# Fitting a helical minibinder to a DUF6221 protein

How does a stiff helix hold a surface made largely of loops? This site, on a DUF6221 family protein from Micromonospora, mixes greasy side chains with glycine-rich stretches that offer little besides backbone. A binder has to cover the nonpolar patches without stranding the polar groups between them. All structures and outcomes here are model predictions, and experiments might tell a different story.

The target: MTDDFTPWLRARLDAREALARAAATEYPGGSGLHWEARNGSVTPTNPVDSNPVADAAGWGSLGDATAAHIADNDPARVLAAVAATRRRVDLHQPVTLRKGGGADYFVTARVCMTCGGSDASFNDGTPAMRAAAYPCPTLRLEALPYATHPGYRPEWSTQ

The starting 64-residue binder: MDYHKVVMSLIRAVQEETTDPDDDELYNEAVMAGMKTLKLSQTGDEEGAERVFKKMLETIKKLQ

Predicted structure:
């Protein structure tokens, strides 16, 4: 059984991180990580002499909403978002449950290690857990921003 | 204890080392005990987490 979801999502996160870091390193001393909107342009927040991140051509300026939107999506914000999603991927990793010994009316199931109900018990009364299918709803939501990316599978969005 | 890393290590080891289909039920018990340990720890029930973690280890020993 192949787990295409996990490596696919990790590749999306790796590409997004690489792009954010590359953009940030175009400015010295870490100043490219943080952006702010000022007077129709977007600049690094470092007060030293820096080229703008974004500006309008000619005599125009960026609209205030556009500049604010660009600044709100600076490399630091992207890196934090990627890091949070990676932690969710790690918390919601797939594990395999097997059909019962000797009887086979289910195939091997991939389940989320974290999601599921808790109303079951082992035979000795110890609390147990009913598993949720993998990819779990949490990770399906994390993958939605990449739904138009090559390799996204429509069945990931239907849970 | 940092249950997340230790439970995942144990699950990966048991998955690799338990190959006899006759052991699938004990395998599932070990994995489900590990998953429950994580849930109990995440919800703040450290005494419950420790108890279920010991059950996980006992079940793994039966797979030896």
């Amino acid at each position: 059984m192949t787990d295409d979801f996990t490596p696919w999502l990790r590749a999306r996160l790796d590409a997004r991180e690489a792009l954010a870091r590359a953009a940030a390193t175009e400015y010295p001393g870490g100043s490219g990580l943080h952006w702010e909107a000022r007077n129709g342009s977007v600049t690094p927040t470092n007060p030293v002499d820096s080229n703008p991140v974004a500006d309008a051509a000619g005599w125009g300026s960026l609209g205030d909403a556009t500049a604010a939107h660009i600044a709100d999506n600076d490399p630091a914000r992207v890196l934090a978002a990627v890091a949070a999603t990676r932690r969710r991927v790690d918390l919601h990793q797939p594990v395999t449950l097997r059909k019962g010994g000797g009887a086979d009316y289910f195939v091997t199931a991939r389940v989320c290690m974290t999601c599921g109900g808790s109303d079951a018990s082992f035979n000795d009364g110890t609390p147990a857990m009913r598993a949720a299918a993998y990819p779990c709803p949490t990770l399906r939501l994390e993958a939605l921003p990449y739904a138009t990316h090559p390799g996204y599978r429509p069945e990931w969005s239907t849970q | 204890m940092d249950y997340h890393k230790v439970v995942m290590s144990l699950i990966r080891a048991v998955q690799e080392e338990t190959t006899d289909p006759d052991d699938d039920e004990l395998y599932n018990e070990a994995v489900m005990a590990g998953m429950k340990t994580l849930k109990l720890s995440q919800t703040g029930d450290e005494e419950g987490a420790e108890r279920v973690f010991k059950k996980m280890l006992e079940t793994i020993k039966k797979l030896q």

Each mutant is built from, and compared with, the best design so far: the incumbent. Mutations are always in the binder, and residues numbered 90 or higher are always the target's.

## N28L

N28, in the binder's second helix, lies against the target's L97 and R98 and hydrogen-bonds to the R98 backbone. N28L likely disfavors complex formation, and strongly, so it is dropped. Leucine keeps both neighbors and reaches K99, but its side chain cannot hydrogen-bond. The binder's Q15 also loses its backbone bond to R98. Extra grease seems a poor trade for a polar link to this loop.

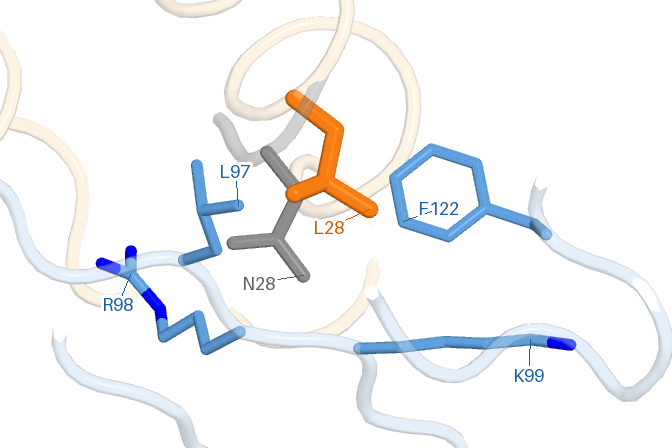
N28L beside L97, R98 and K99, with the old side chain in gray, the new one in orange and target residues in blue. Here and below, any dashes link polar atoms that lie close in one sampled model; only those that persist from model to model count as bonds in the text.

## P21M + Y27E

P21 has no lasting target contact, while Y27 rests against R98 and hydrogen-bonds to the T96 backbone. Compared with the incumbent, this mutant shows a large loss of predicted affinity. The model cannot place it reliably, so there are no new contacts to read. Losing the ring may matter, as may losing a proline at the start of helix 2.

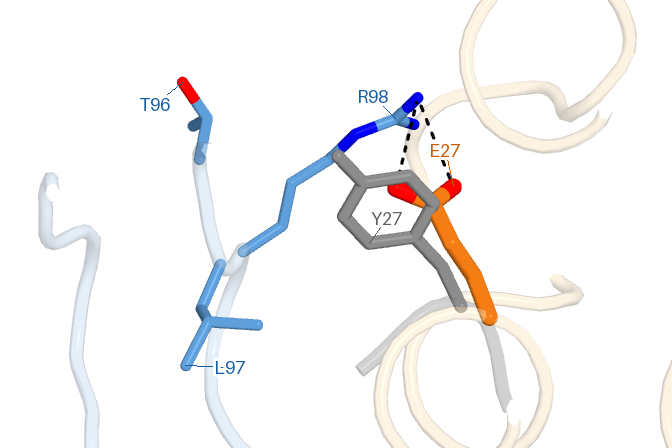
Y27E with the target's T96, L97 and R98.

## Q15E + A33L

Q15, in helix 1, makes a backbone hydrogen bond with R98, and A33 touches F122. With Q15E + A33L, the binder is predicted to grip the target better, and it becomes the incumbent. E15 keeps the R98 bond and adds one to the T96 backbone. L33 finds no steady partner, although the binder's L38 now meets M113. Acid near an arginine is plausibly helpful, but neither mutation is tested alone.

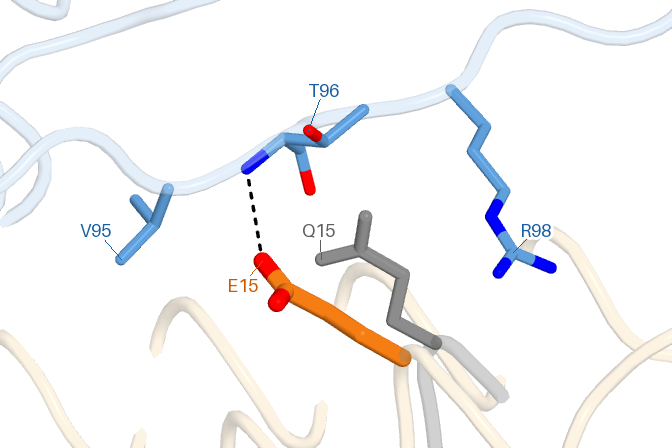
Q15E with the target's V95, T96 and R98.

## Y27F + M32F

Y27 still contacts T96 and R98, and M32 leans on P127. The modelled effect of Y27F + M32F is improved target engagement, and both are carried forward. F27 gives up the T96 hydrogen bond but lies against V95 and R98, while F32 settles on L97. E15 loses its T96 bond too. Better coverage of the target's nonpolar side chains probably outweighs these losses, though the two rings share the credit.

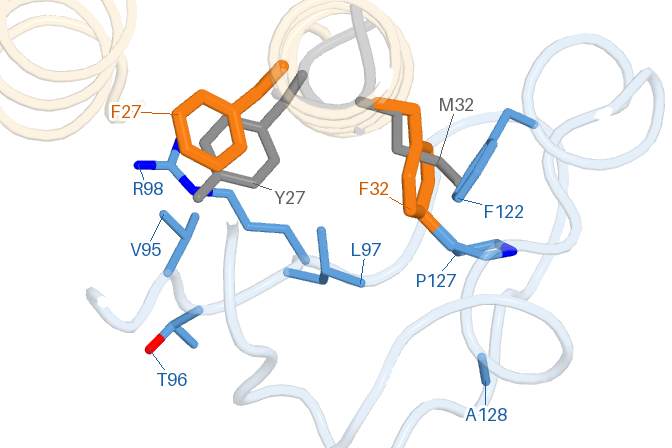
Y27F and M32F near the target's V95, T96, L97, R98 and P127.

## F27L + N28E

F27 covers V95 and R98, and next door N28 touches L97 and bonds to the R98 backbone. F27L + N28E likely weighs heavily against complex formation. No trustworthy bound arrangement emerges. Leucine lacks the flat ring and glutamate is longer than asparagine, so either could spoil the fit.

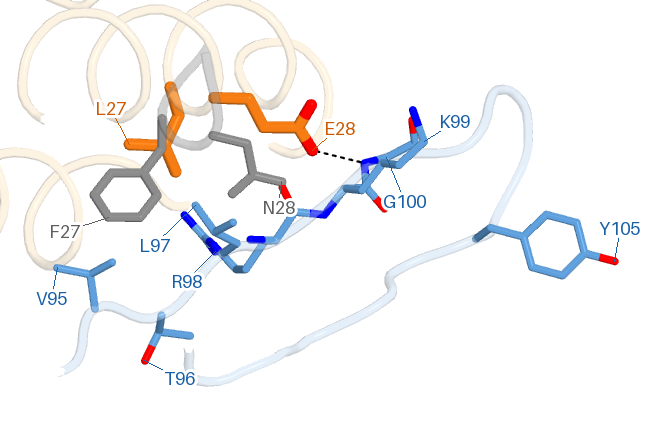
F27L and N28E along the target's V95 to G100.

## M8S + N28Y

M8 sits against Q93 and M113, and N28 holds the R98 backbone. Relative to the incumbent, the binder carrying M8S + N28Y shows much lower computed affinity. S8 only grazes M113 and T114. Y28 touches L97 and K99 but makes no bond to R98, and E15 loses its own. The resemblance to N28L casts suspicion on the tyrosine, though serine may contribute.

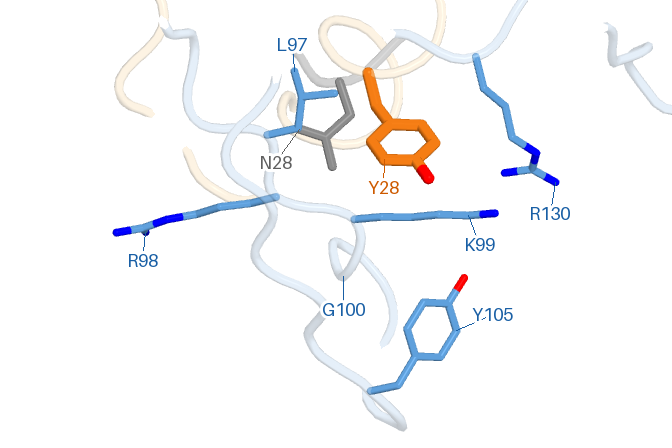
N28Y with the target's L97, R98, K99 and G100.

## K36S

K36, in helix 2, has no persistent partner on the target. With K36S, the binder is expected to hold the target more tightly, and this mutant takes over as incumbent. Serine hydrogen-bonds to the S118 backbone and touches F122. Elsewhere, F32 gains M129 and A131, and D24 bonds to the G100 backbone. This mutation comes alone, so the credit is its own. A short polar side chain probably lets the helix nestle against a loop where lysine fits poorly.

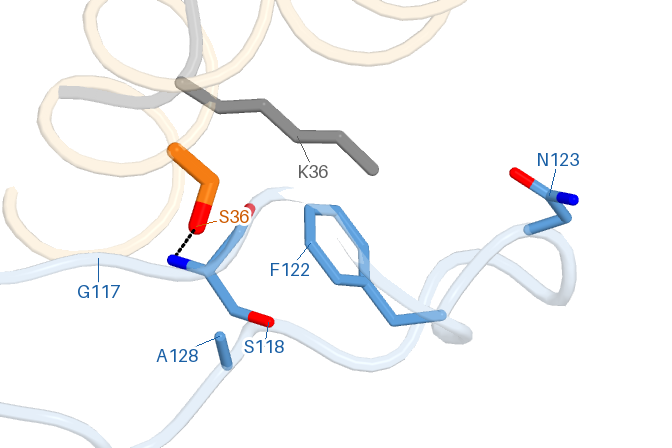
K36S with the target's G117, S118 and F122.

## F32Y + S36K

F32 now sits among L97, F106, M129 and A131, while S36 contacts S118 and F122. Predicted target engagement falls with F32Y + S36K, and the incumbent stays. Y32 leaves the nonpolar cluster and merely brushes D119 and F122, and K36 again finds no stable contact. A hydroxyl may be unwelcome in that cluster, but undoing K36S could explain the loss by itself.

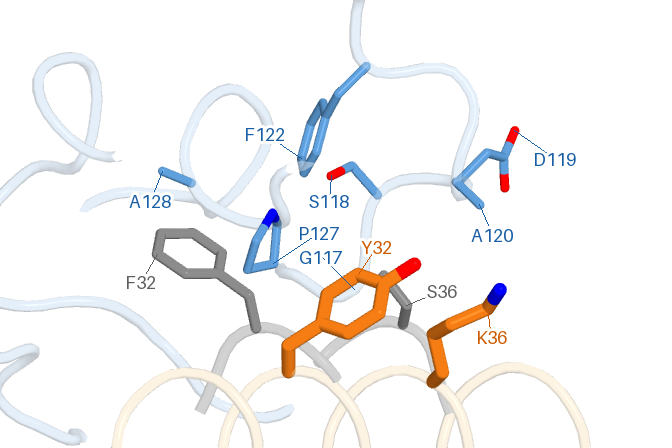
F32Y and S36K near the target's S118, D119, F122 and P127.

## F27Y + S36R

F27 rests on V95 and R98, and S36 bonds to the S118 backbone. F27Y + S36R likely makes complex formation far less favorable. The binder shifts on the target. Y27 recovers the T96 backbone bond, but R36 only skims P127 and M129, and F32 loses F106 and A131. Arginine, like lysine, may be too long here, although the tyrosine is not ruled out.

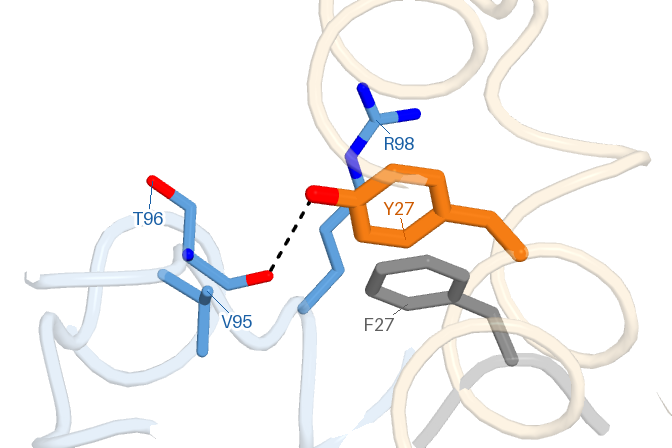
F27Y with the target's V95, T96 and R98.

## T19Q + M35L

T19, in a binder loop, hardly reaches R98, whereas M35 spans V111, M113 and G116. Against the incumbent, this mutant shows a steep drop in predicted affinity. Q19 remains peripheral, and L35 retains only M113. The bonds from S36 to S118 and from D24 to G100 also go. Position 35 is the likelier cause, since branched leucine lacks methionine's flexible reach.

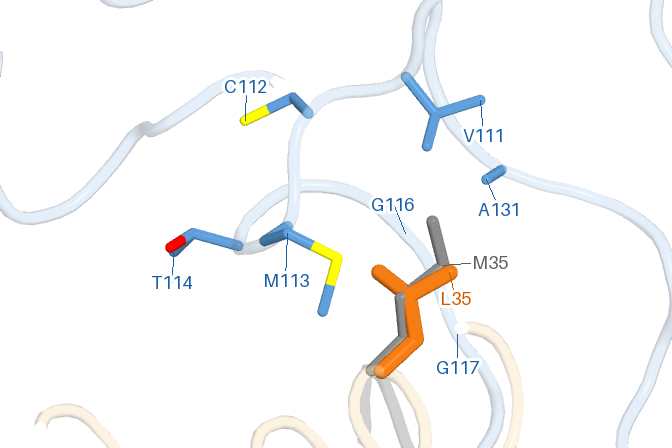
M35L with the target's V111, M113 and G116.

## E15G + F27I

E15 makes a backbone bond with R98, and F27 contacts both R98 and V95. With E15G + F27I, the modelled grip is weaker. G15 keeps its bond, which needs no side chain, but I27 loses V95, and R12 lets go of the P94 backbone. Isoleucine may cover too little surface, and glycine may loosen helix 1.

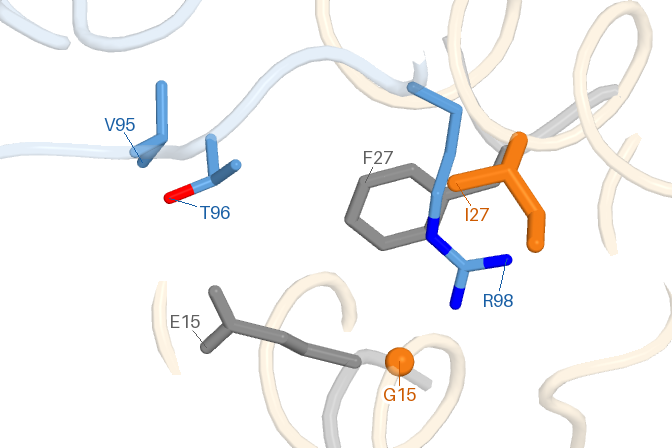
E15G and F27I with the target's V95, T96 and R98.

## L38K + L40W

L38 makes only glancing contact with M113 and T114, and L40 touches D119. The computed effect of L38K + L40W leaves engagement comparable to the incumbent's, so neither is kept. K38 hydrogen-bonds to T114 and the M113 backbone, and W40 spreads along S118 to S121. These added contacts bring no evident benefit, perhaps because stripping water from polar groups costs as much as it returns.

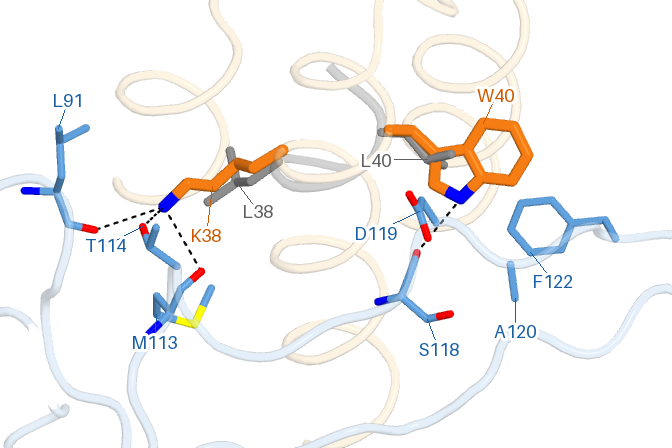
L38K and L40W near the target's M113, T114, S118, D119 and A120.

## E25K + F27M

E25 just brushes G101, and F27 lies across V95 and R98. E25K + F27M likely sets complex formation back considerably. K25 has no steady contact, M27 keeps only R98, and D24 loses its G100 bond. Methionine may be a poor substitute for a ring, and reversing a charge near the target's R98 and K99 could add repulsion.

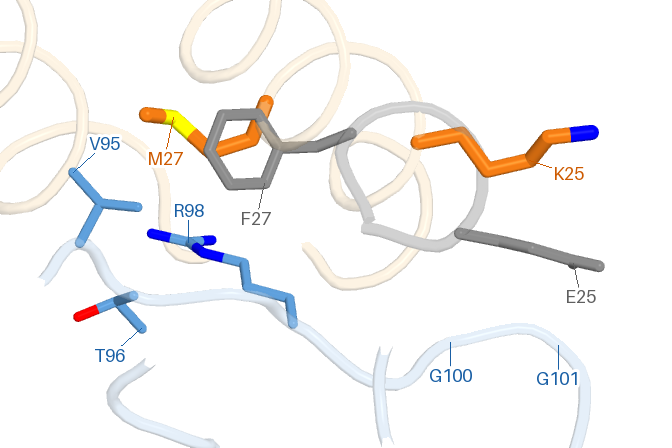
E25K and F27M with the target's V95, R98, G100 and G101.

## V7A + N28D

V7 has only slight contact with M113, while N28 now bonds to the backbone of R98 and G101. Beside the incumbent, the binder carrying V7A + N28D shows lower predicted affinity. A7 has no lasting contact. D28 bonds to the backbone of R98, K99 and G100, but D24 loses G100 and F27 loses V95. Aspartate cannot donate hydrogen bonds as asparagine does, so it may rearrange the loop at its neighbors' expense. V7A could also play a part.

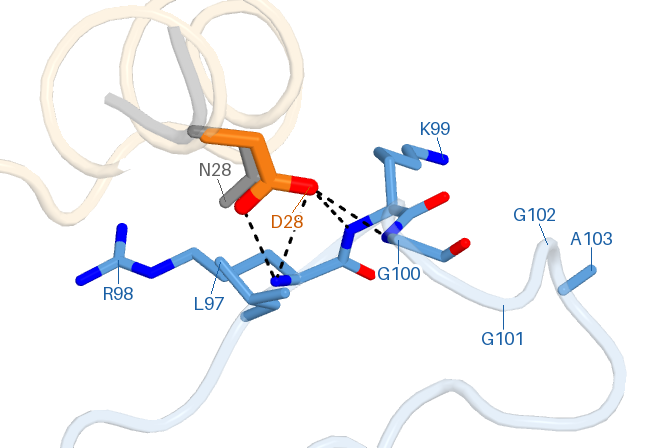
N28D with the target's L97 to G101.

## E15D + M35N

E15 bonds to R98 through the backbone, and M35 contacts V111, M113 and G116. With E15D + M35N, the binder is predicted to grip far less well. D15 adds a salt bridge to R98. N35 bonds to the M113 backbone and touches M129, but abandons V111 and G116, and S36 loses its S118 bond. As with M35L, the likely cost is losing methionine's nonpolar reach, which the new polar contacts do not appear to repay.

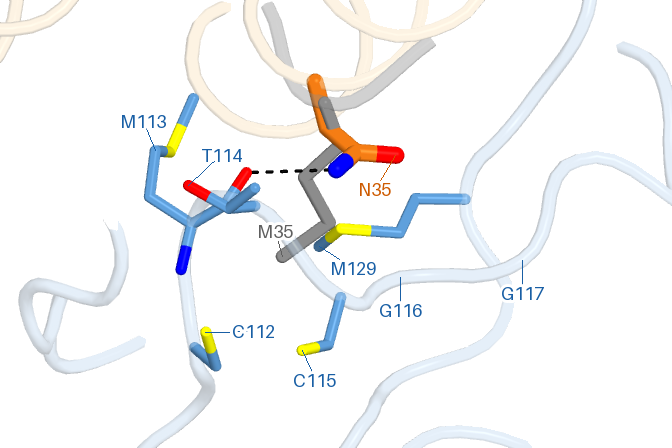
M35N with the target's M113, G116 and M129.

## R12E + F27Y

R12 hydrogen-bonds to Q93 and the P94 backbone, and F27 sits on V95 and R98. R12E + F27Y sharply reduces modelled target engagement. E12 has no stable partner. Y27 bonds to the T96 backbone, while D24 loses G100 and F32 loses F106. Glutamate cannot replace arginine as a donor to a backbone carbonyl, which may explain much of the loss.

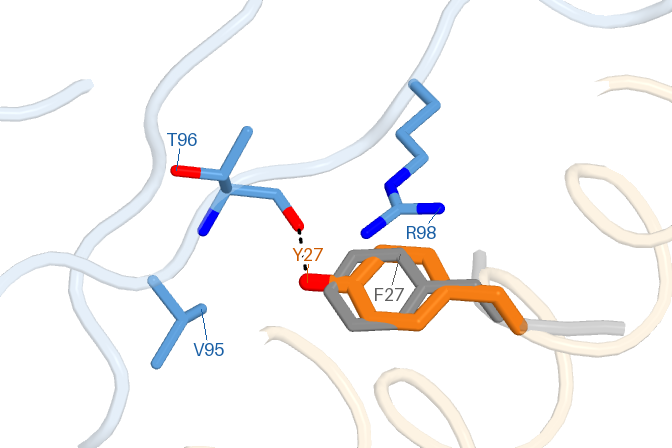
F27Y alongside the target's V95, T96 and R98.

## E29L + G34Q

E29 lightly touches P127, and G34 does the same to M113. E29L + G34Q likely leaves complex formation about as favorable as before, and the incumbent stands. L29 rests on P127, and Q34 contacts M113 and bonds to its backbone. Meanwhile I11 loses V95 and F32 loses A131, so gains and losses may cancel.

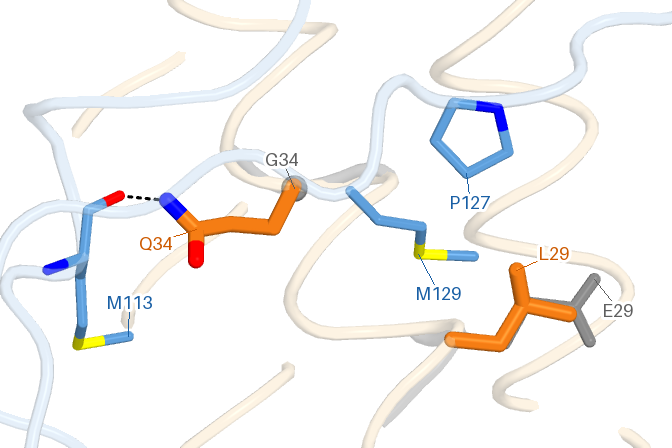
E29L and G34Q with the target's M113, P127 and M129.

## M8A + F27Y

M8 contacts Q93 and M113, and F27 contacts V95 and R98. Compared with the incumbent, this mutant shows essentially unchanged predicted affinity and is not adopted. A8 still touches M113, as H4 and I11 now do, and Y27 bonds to the T96 backbone. Tyrosine is tolerated in this pairing, which suggests that S36R and R12E drove the losses in the earlier F27Y mutants. Position 8 also seems able to shrink, pointing to N28Y rather than M8S in that pair.

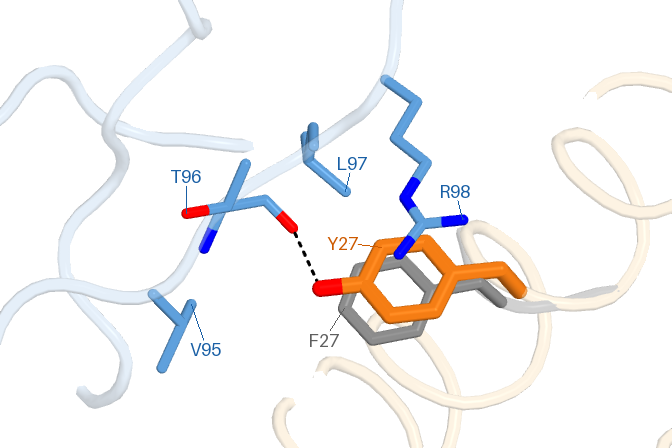
F27Y with the target's V95, T96, L97 and R98.

## The final design

The best design overall carries Q15E + Y27F + M32F + A33L + K36S. Its predicted binding is far better than that of the starting binder, and its interface is modelled with confidence.

Its sequence: MDYHKVVMSLIRAVEEETTDPDDDELFNEAVFLGMSTLKLSQTGDEEGAERVFKKMLETIKKLQ

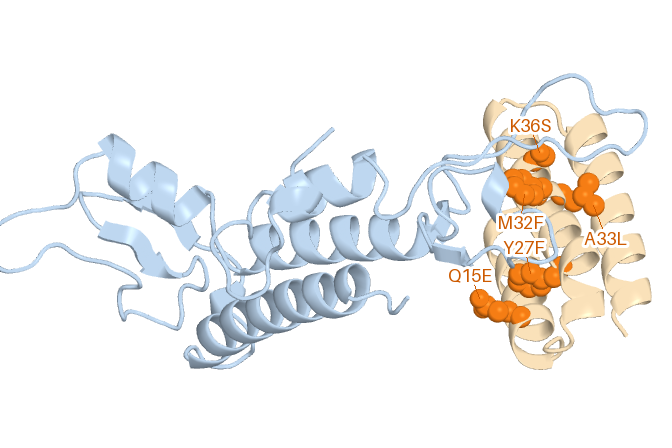
The final complex, with the target in pale blue, the binder in pale orange and the side chains that differ from the start as orange spheres.

## What this target wants

The predictions favor an interface carried mainly by helix 2, with a nonpolar center. They support an aromatic ring at binder position 27 against the target's R98, phenylalanine at 32 among L97, F106, M129 and A131, and methionine at 35 reaching V111 and M113.

Around that center, they favor polar side chains matched to the target's backbone: asparagine at 28 for R98 and G101, serine at 36 for S118, and arginine at 12 for Q93 and P94. Binder residues 15, 18 and 24 add hydrogen bonds to the R98 to G100 loop. Positions 8, 29, 34, 38 and 40 look more forgiving.

The predictions argue against replacing N28, putting a long basic residue at 36, shortening M35, removing the ring at 27 or making position 12 acidic, though most of that evidence comes from paired mutations. They also give little reward for extra contacts as such, favoring side chains that fit while leaving their neighbors' contacts intact.